Nanobody designs against a PqqD family protein

The target is a PqqD family protein from Gemmatimonadota.

Target sequence: MLPRPSESAIFRALPEGGVLFSTTSEVYFGVNTVGARIWELLPPATRTFDELCAALVADYSDVSAEVVRGDARRFLEQLAANGLVTPPRPEDDASDATRP

Starting nanobody (VHH), numbered sequentially along the chain: DVQLVESGGGLVQAGGSLRVSCAASGRTYSTVGMGWFRQAPGKEREFVAAIHWLLGKTYYADSVKGRFTISRDSAKNTVYLQMNSLKPEDTAVYYCAADRGFISDPIRTESDFGYWGQGTQVTVSS

Predicted structure:
Amino acid sequence: MLPRPSESAIFRALPEGGVLFSTTSEVYFGVNTVGARIWELLPPATRTFDELCAALVADYSDVSAEVVRGDARRFLEQLAANGLVTPPRPEDDASDATRP
Amino acid sequence: DVQLVESGGGLVQAGGSLRVSCAASGRTYSTVGMGWFRQAPGKEREFVAAIHWLLGKTYYADSVKGRFTISRDSAKNTVYLQMNSLKPEDTAVYYCAADRGFISDPIRTESDFGYWGQGTQVTVSS
């Protein structure tokens, strides 16, 4: 399940990462190169968390998939907590759900 | 993850100077800023200084402005705190901290950071 960029979030890429600005809170946020990449990968670029993580692993081959997943989840939580993304649609593909 | 190792602490006379440094290793691409906090015995840990290199900004606690300077060497993933005109009340364990790749402007609180060093002792004698 991936959230989508909020319409109130403005992103500017930089050589060393990026800057996000919330038009509602009027706060700037600095994000690293991985965070900037995650932002660019949000829907519609990818649909699922697994797809996003696969793209990151391809970009950062010296980092374990477990670390990539943990960093991505934390980053998405920070985006949500600061109103920079909107909740995923309820009918996002159930492919992330494990079957008993 | 990111490991932080402080160095340069020690004993110094009041009015003297000391430079502490913090070397970041591991996934250093994951940080966009670093800071220094300090804790004296029996006191809460307090903010000292921070640098945000994407925004090109530095931040200082009022108690250290004009005396301390934070800087970075991006080639070595190292941040320095130059401490001048030291006073006995600057005596503390100094902790380096780094963000996890997402940090707001301004940087002022421990909640802005996710990685911490073990600390280095600075003792200022009168």

All structures and binding outcomes described here are computed predictions, and none comes from an experiment.

The first design, I103Q/G114D, is a better predicted binder than the starting nanobody. In CDR3, Gln103 keeps the backbone hydrogen bond that Ile103 makes with target Gly30. Gly114 has no steady contact, whereas Asp114 forms a salt bridge with target Arg74, and binder Phe102 loses its contact with target Leu79. The new charge pair may explain the gain, but neither edit is tested alone. Both are carried forward as the working design.

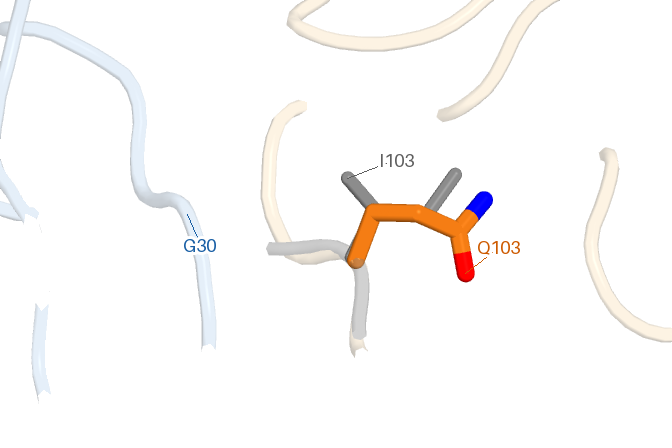
I103Q beside target Gly30, with the old side chain in gray, the new one in orange and the target in blue. Throughout, dashed lines are the polar contacts of just the one model drawn; only those that persist from model to model count as bonds in the text.

L55M/S104V is predicted to be strongly deleterious. In the working design, Leu55 of CDR2 rests on target Val19 and Tyr28, and Ser104 of CDR3 lies against target Phe29. The variant cannot be placed reliably on the target, so its contacts offer no explanation.

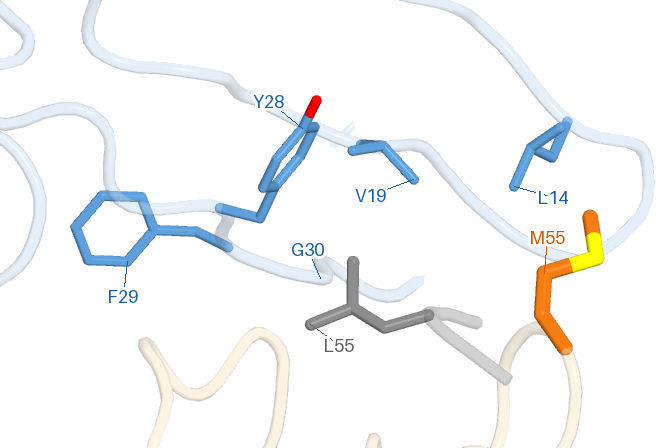
L55M near target Val19, Tyr28 and Phe29, with the variant laid onto the earlier design's pose.

L54I is predicted to be beneficial. Leu54 in CDR2 touches target Glu16, Gly30 and Val31. Ile54 keeps the Glu16 and Gly30 contacts, and binder Phe102 regains target Leu79. Isoleucine is similarly hydrophobic but branches closer to the backbone, which may let the loops settle better on the target. The edit joins I103Q/G114D in the working design.

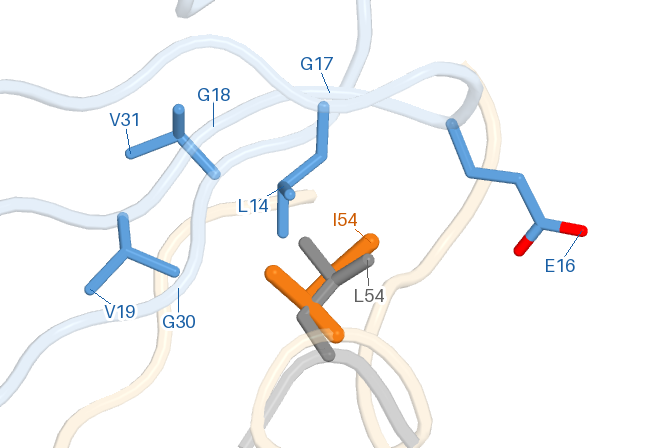
L54I with target Leu14, Glu16, Gly30 and Val31.

F102Y gives a poorer predicted binder. Phe102 in CDR3 sits in a largely hydrophobic pocket formed by target Phe29, Val31, Phe75, Gln78, Leu79, Asn82 and Leu84. Tyr102 makes a hydrogen bond to Asn82 but loses Val31, Leu79 and Leu84. The hydroxyl probably keeps the ring from seating fully, at a cost the new bond does not repay.

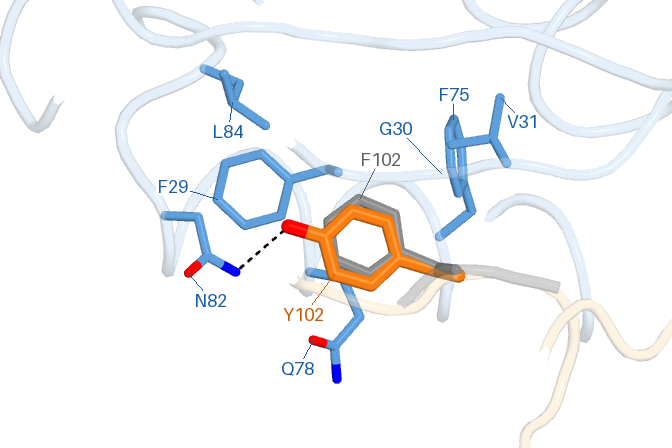
F102Y among target Phe29, Phe75, Gln78 and Asn82.

G101M is a much poorer predicted binder than the working design. Gly101 in CDR3 makes a backbone hydrogen bond with target Asn32. Met101 keeps it and adds packing against target Asn32, Val34, Asp71 and Phe75, while neighboring Phe102 loses target Val31. Contacts also appear between binder Tyr29 and target Val63, and between binder Asp114 and target Arg74. Despite these additions, the side chain may disturb the close fit of the loop.

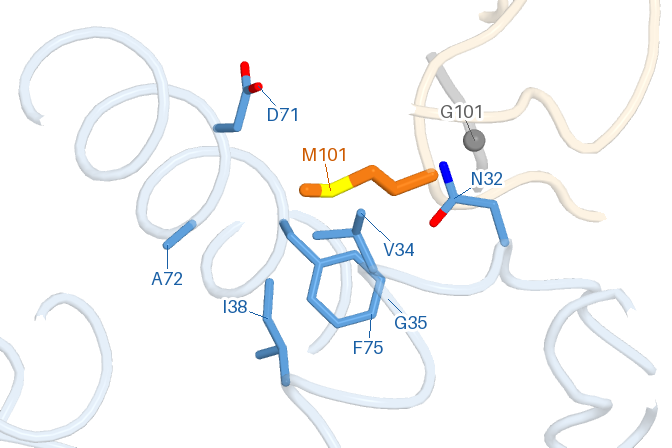
G101M with target Asn32, Val34, Asp71 and Phe75.

The CDR3 pair R100W/F102Y is predicted to be highly deleterious. Binder Arg100 lies against target Arg74 despite their like charges, and Phe102 fills the pocket. Tryptophan would remove the repulsion while adding bulk, but no dependable pose emerges. F102Y is already unfavorable alone, and the effect of R100W by itself is unknown.

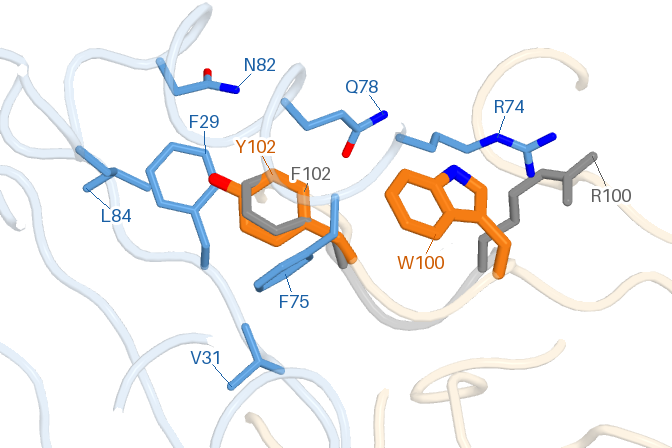
R100W/F102Y near target Phe29, Arg74, Phe75 and Gln78.

With V32A/G101M, the design is a far poorer predicted binder. Val32 in CDR1 contacts target Val31 and Asn32, whereas the shorter Ala32 only grazes Gly30 and Asn32. Met101 again reaches target Val34, Asp71 and Phe75, and binder Leu55 loses target Tyr28. G101M alone is enough for a large loss, so the cost of the alanine is unclear.

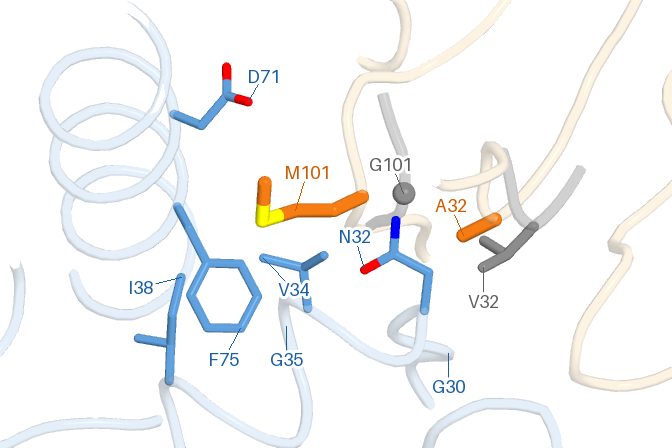
V32A/G101M with target Gly30, Asn32, Val34 and Phe75.

Y29F/G101L is predicted to be strongly deleterious. Tyr29 in CDR1 touches target Val34 and Asp71, and without its hydroxyl the ring touches Val34 and Val63 instead. Leu101 leans on target Phe75 and lacks glycine's backbone hydrogen bond with target Asn32. Loss of that bond plausibly contributes, although this design does not separate the edits.

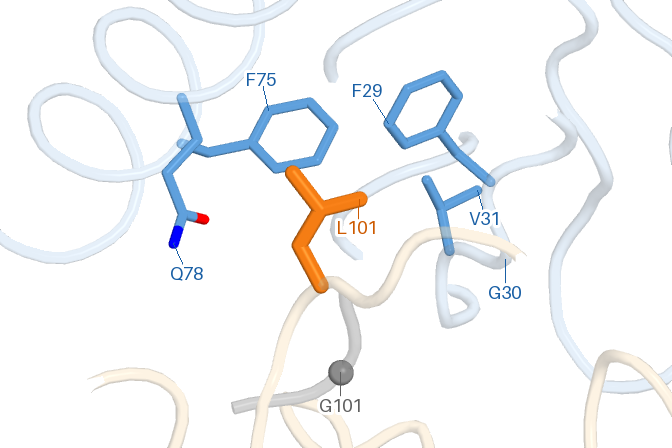
G101L near target Phe29, Phe75 and Gln78, with the old binder laid onto the new pose.

Combining V32A/F102Y yields a much poorer predicted binder. Binder Ala32 has only a glancing contact with target Gly30 and Asn32. Tyr102 retains just target Phe29, Phe75 and Gln78, here without a hydrogen bond to Asn82. The loss is larger than for F102Y alone, which suggests that the valine's packing on target Val31 and Asn32 matters too.

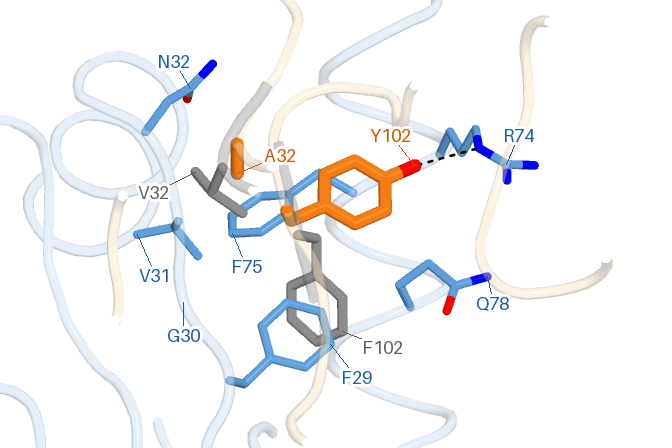
V32A/F102Y with target Phe29, Asn32, Phe75 and Gln78.

L55F/S104L is predicted to be severely deleterious. In the working design, Leu55 covers target Val19, Tyr28 and Phe29, and Ser104 also meets Phe29. Both replacements are larger and may crowd these target strands, but the variant has no trustworthy pose in which to check this.

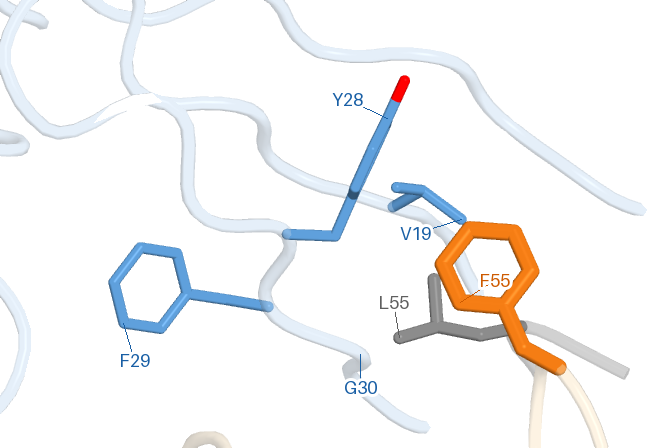
L55F beside target Val19, Tyr28, Phe29 and Gly30.

G101I makes the design a far poorer predicted binder. Ile101 preserves the backbone bond with target Asn32 and adds side-chain contacts with Asn32, Asp71 and Phe75. The contacts alone do not explain the loss. As with methionine, the loop may need a closeness of approach or a backbone conformation that glycine allows most easily.

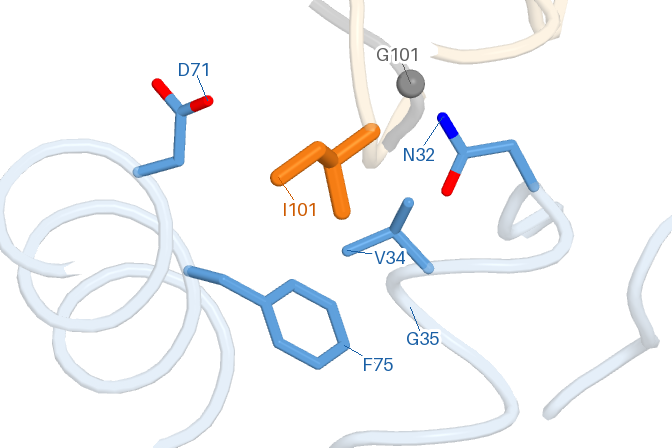
G101I with target Asn32, Asp71 and Phe75.

On its own, G101L is predicted to be strongly deleterious. Where Gly101 bonds to the backbone of target Asn32, the leucine variant has no well-defined position on the target. Leucine is therefore sufficient for a large predicted loss without the accompanying Y29F.

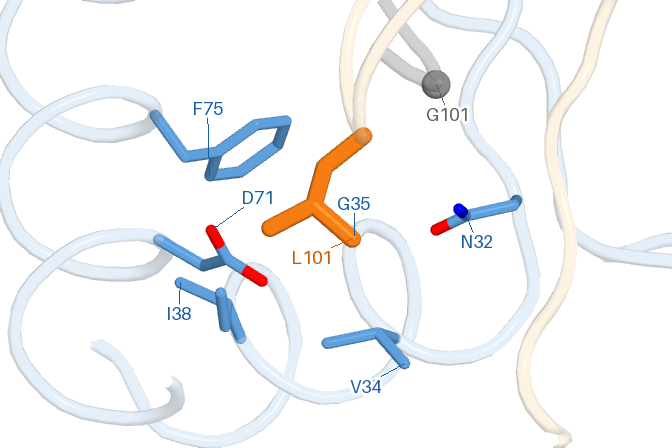
G101L near target Asn32, Val34, Asp71 and Phe75.

L55I/G101T is a much poorer predicted binder. It places beta-branched side chains at the binder's contact with target Val19, Tyr28 and Phe29 and at its backbone link to target Asn32. The modelled complex is too uncertain to interpret. The result fits a preference for glycine at 101 but says little about Ile55.

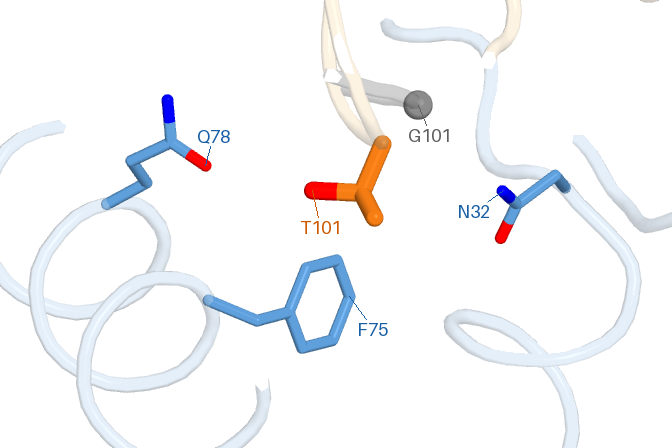
G101T with target Asn32, Phe75 and Gln78.

Y29V is predicted to be neutral. Binder Tyr29 lies against target Val34 and Asp71, while Val29 makes no lasting contact. Target Gly30 gains a contact with binder Val32 and loses one with binder His52. The tyrosine's packing thus seems to contribute little. With no gain from the edit, the working design keeps Tyr29.

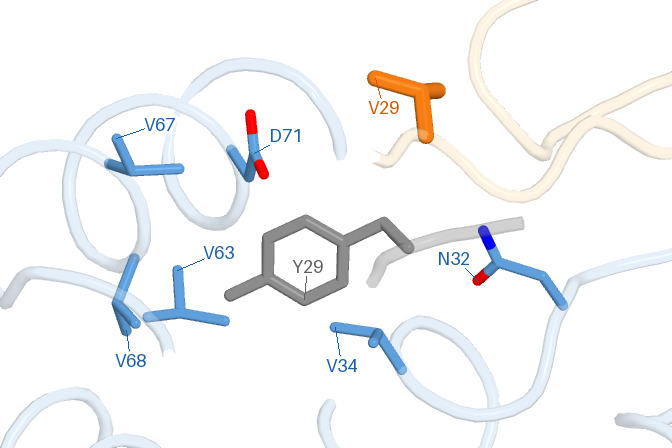
Y29V near target Val34, Val63, Val67 and Asp71.

For H52N/D105S, the predicted effect is highly deleterious. His52 in CDR2 touches target Gly30, and Asn52 has no steady contact. In CDR3, Ser105 keeps the backbone hydrogen bond with target Tyr28 but loses the packing that Asp105 makes on that residue. Both smaller side chains give up contact with the target strand, and either could account for the loss.

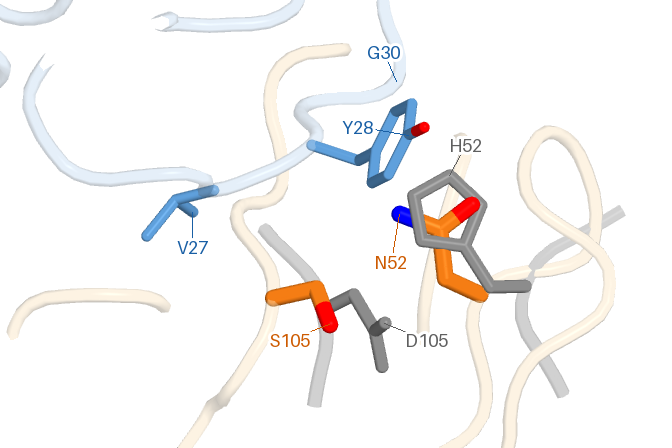
H52N/D105S with target Val27, Tyr28 and Gly30.

S30H/G101S gives a far poorer predicted binder. Ser30 in CDR1 and Gly101 in CDR3 both hydrogen-bond to target Asn32 in the working design, and no convincing pose is found once they are replaced. Even serine may be too much at 101, although the bulky histidine could equally be responsible.

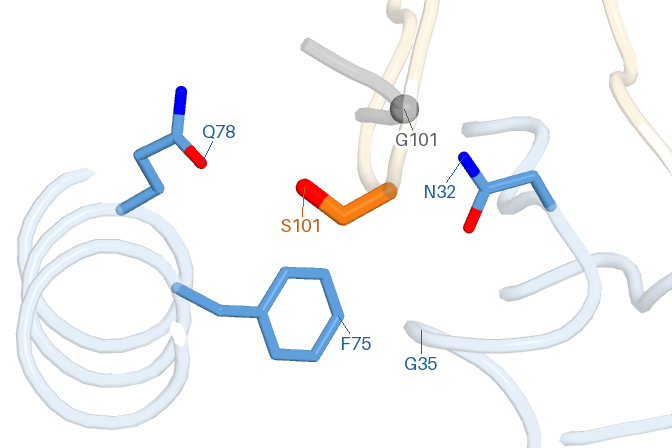
G101S beside target Asn32, Gly35, Phe75 and Gln78.

F102Q is predicted to be severely deleterious. It replaces the ring that sits among target Phe29, Val31, Phe75, Leu79 and Leu84 with a flexible polar amide, and the variant cannot be positioned with confidence. Glutamine fares worse than tyrosine, consistent with a pocket that prefers a nonpolar aromatic ring.

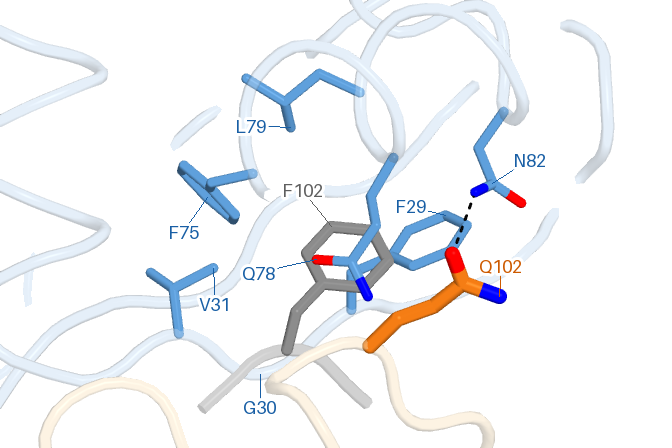
F102Q among target Phe29, Val31, Phe75 and Leu79.

The V32T design is a much poorer predicted binder. Binder Thr32 has nearly the shape of valine and touches the same target residues, Val31 and Asn32. Meanwhile, binder Leu55 trades target Tyr28 for Gly30. The cost may come from burying a hydroxyl where a methyl group sat, or from that shift in CDR2.

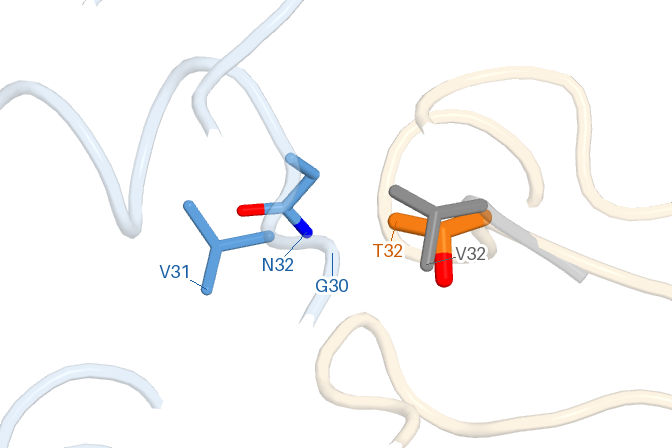
V32T with target Gly30, Val31 and Asn32.

R100K/G101E is predicted to be strongly deleterious. Lys100 keeps a positive charge near target Arg74 but loses arginine's packing there. Glu101 touches target Phe75 and lacks the backbone bond to target Asn32. Binder Ser30 also loses its bond to Asn32, and binder Leu55 leaves target Tyr28. The disturbance spans all three loops and resembles other losses involving Gly101, though the lysine may contribute.

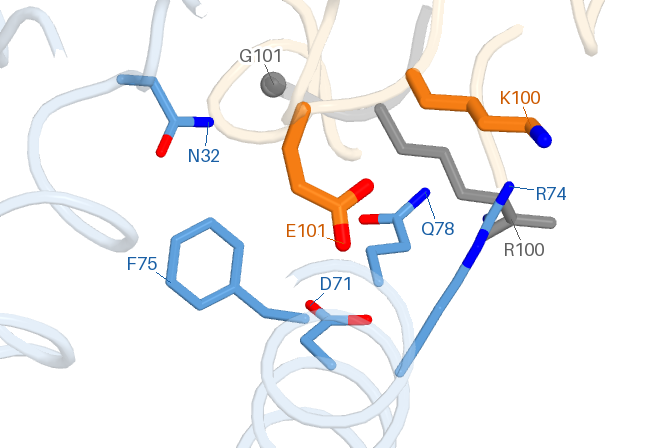
R100K/G101E near target Asn32, Asp71, Arg74 and Phe75.

The best design overall carries L54I/I103Q/G114D. It is a far better predicted binder than the starting nanobody, and its interface is modelled with moderate confidence.

Final sequence: DVQLVESGGGLVQAGGSLRVSCAASGRTYSTVGMGWFRQAPGKEREFVAAIHWILGKTYYADSVKGRFTISRDSAKNTVYLQMNSLKPEDTAVYYCAADRGFQSDPIRTESDFDYWGQGTQVTVSS

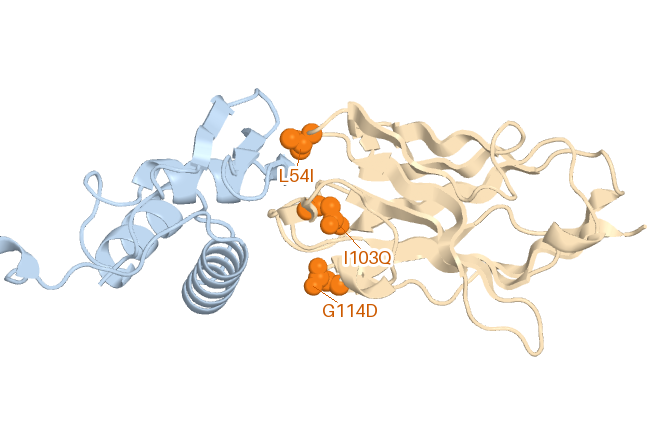
The whole final complex, with the target in pale blue, the binder in pale orange and the side chains that differ from the start as orange spheres.

The predictions favor a binder whose CDR3 backbone runs along the target, with Gly101, Gln103 and Asp105 hydrogen-bonded to the backbones of target Asn32, Gly30 and Tyr28, respectively. Within that stretch they favor glycine at 101, since every design with a side chain there is a much poorer predicted binder, even when it adds contacts. They also favor phenylalanine at 102, in the pocket around target Phe29 and Phe75, over the more polar tyrosine or glutamine.

Around this core, the predictions prefer nonpolar valine at binder position 32 and isoleucine over leucine at 54. Binder Ser30, His52, Leu55, Arg100, Ser104 and Asp105 are reasonable to retain, although they are changed only in paired edits. Gln103 and Asp114 are favored as a pair, but the salt bridge from Asp114 to target Arg74 comes and goes between models and is not a steady feature of the final one. Binder position 29 tolerates trading its ring for valine. The clearest things to avoid are added bulk at 101 and polar groups at 32 or 102.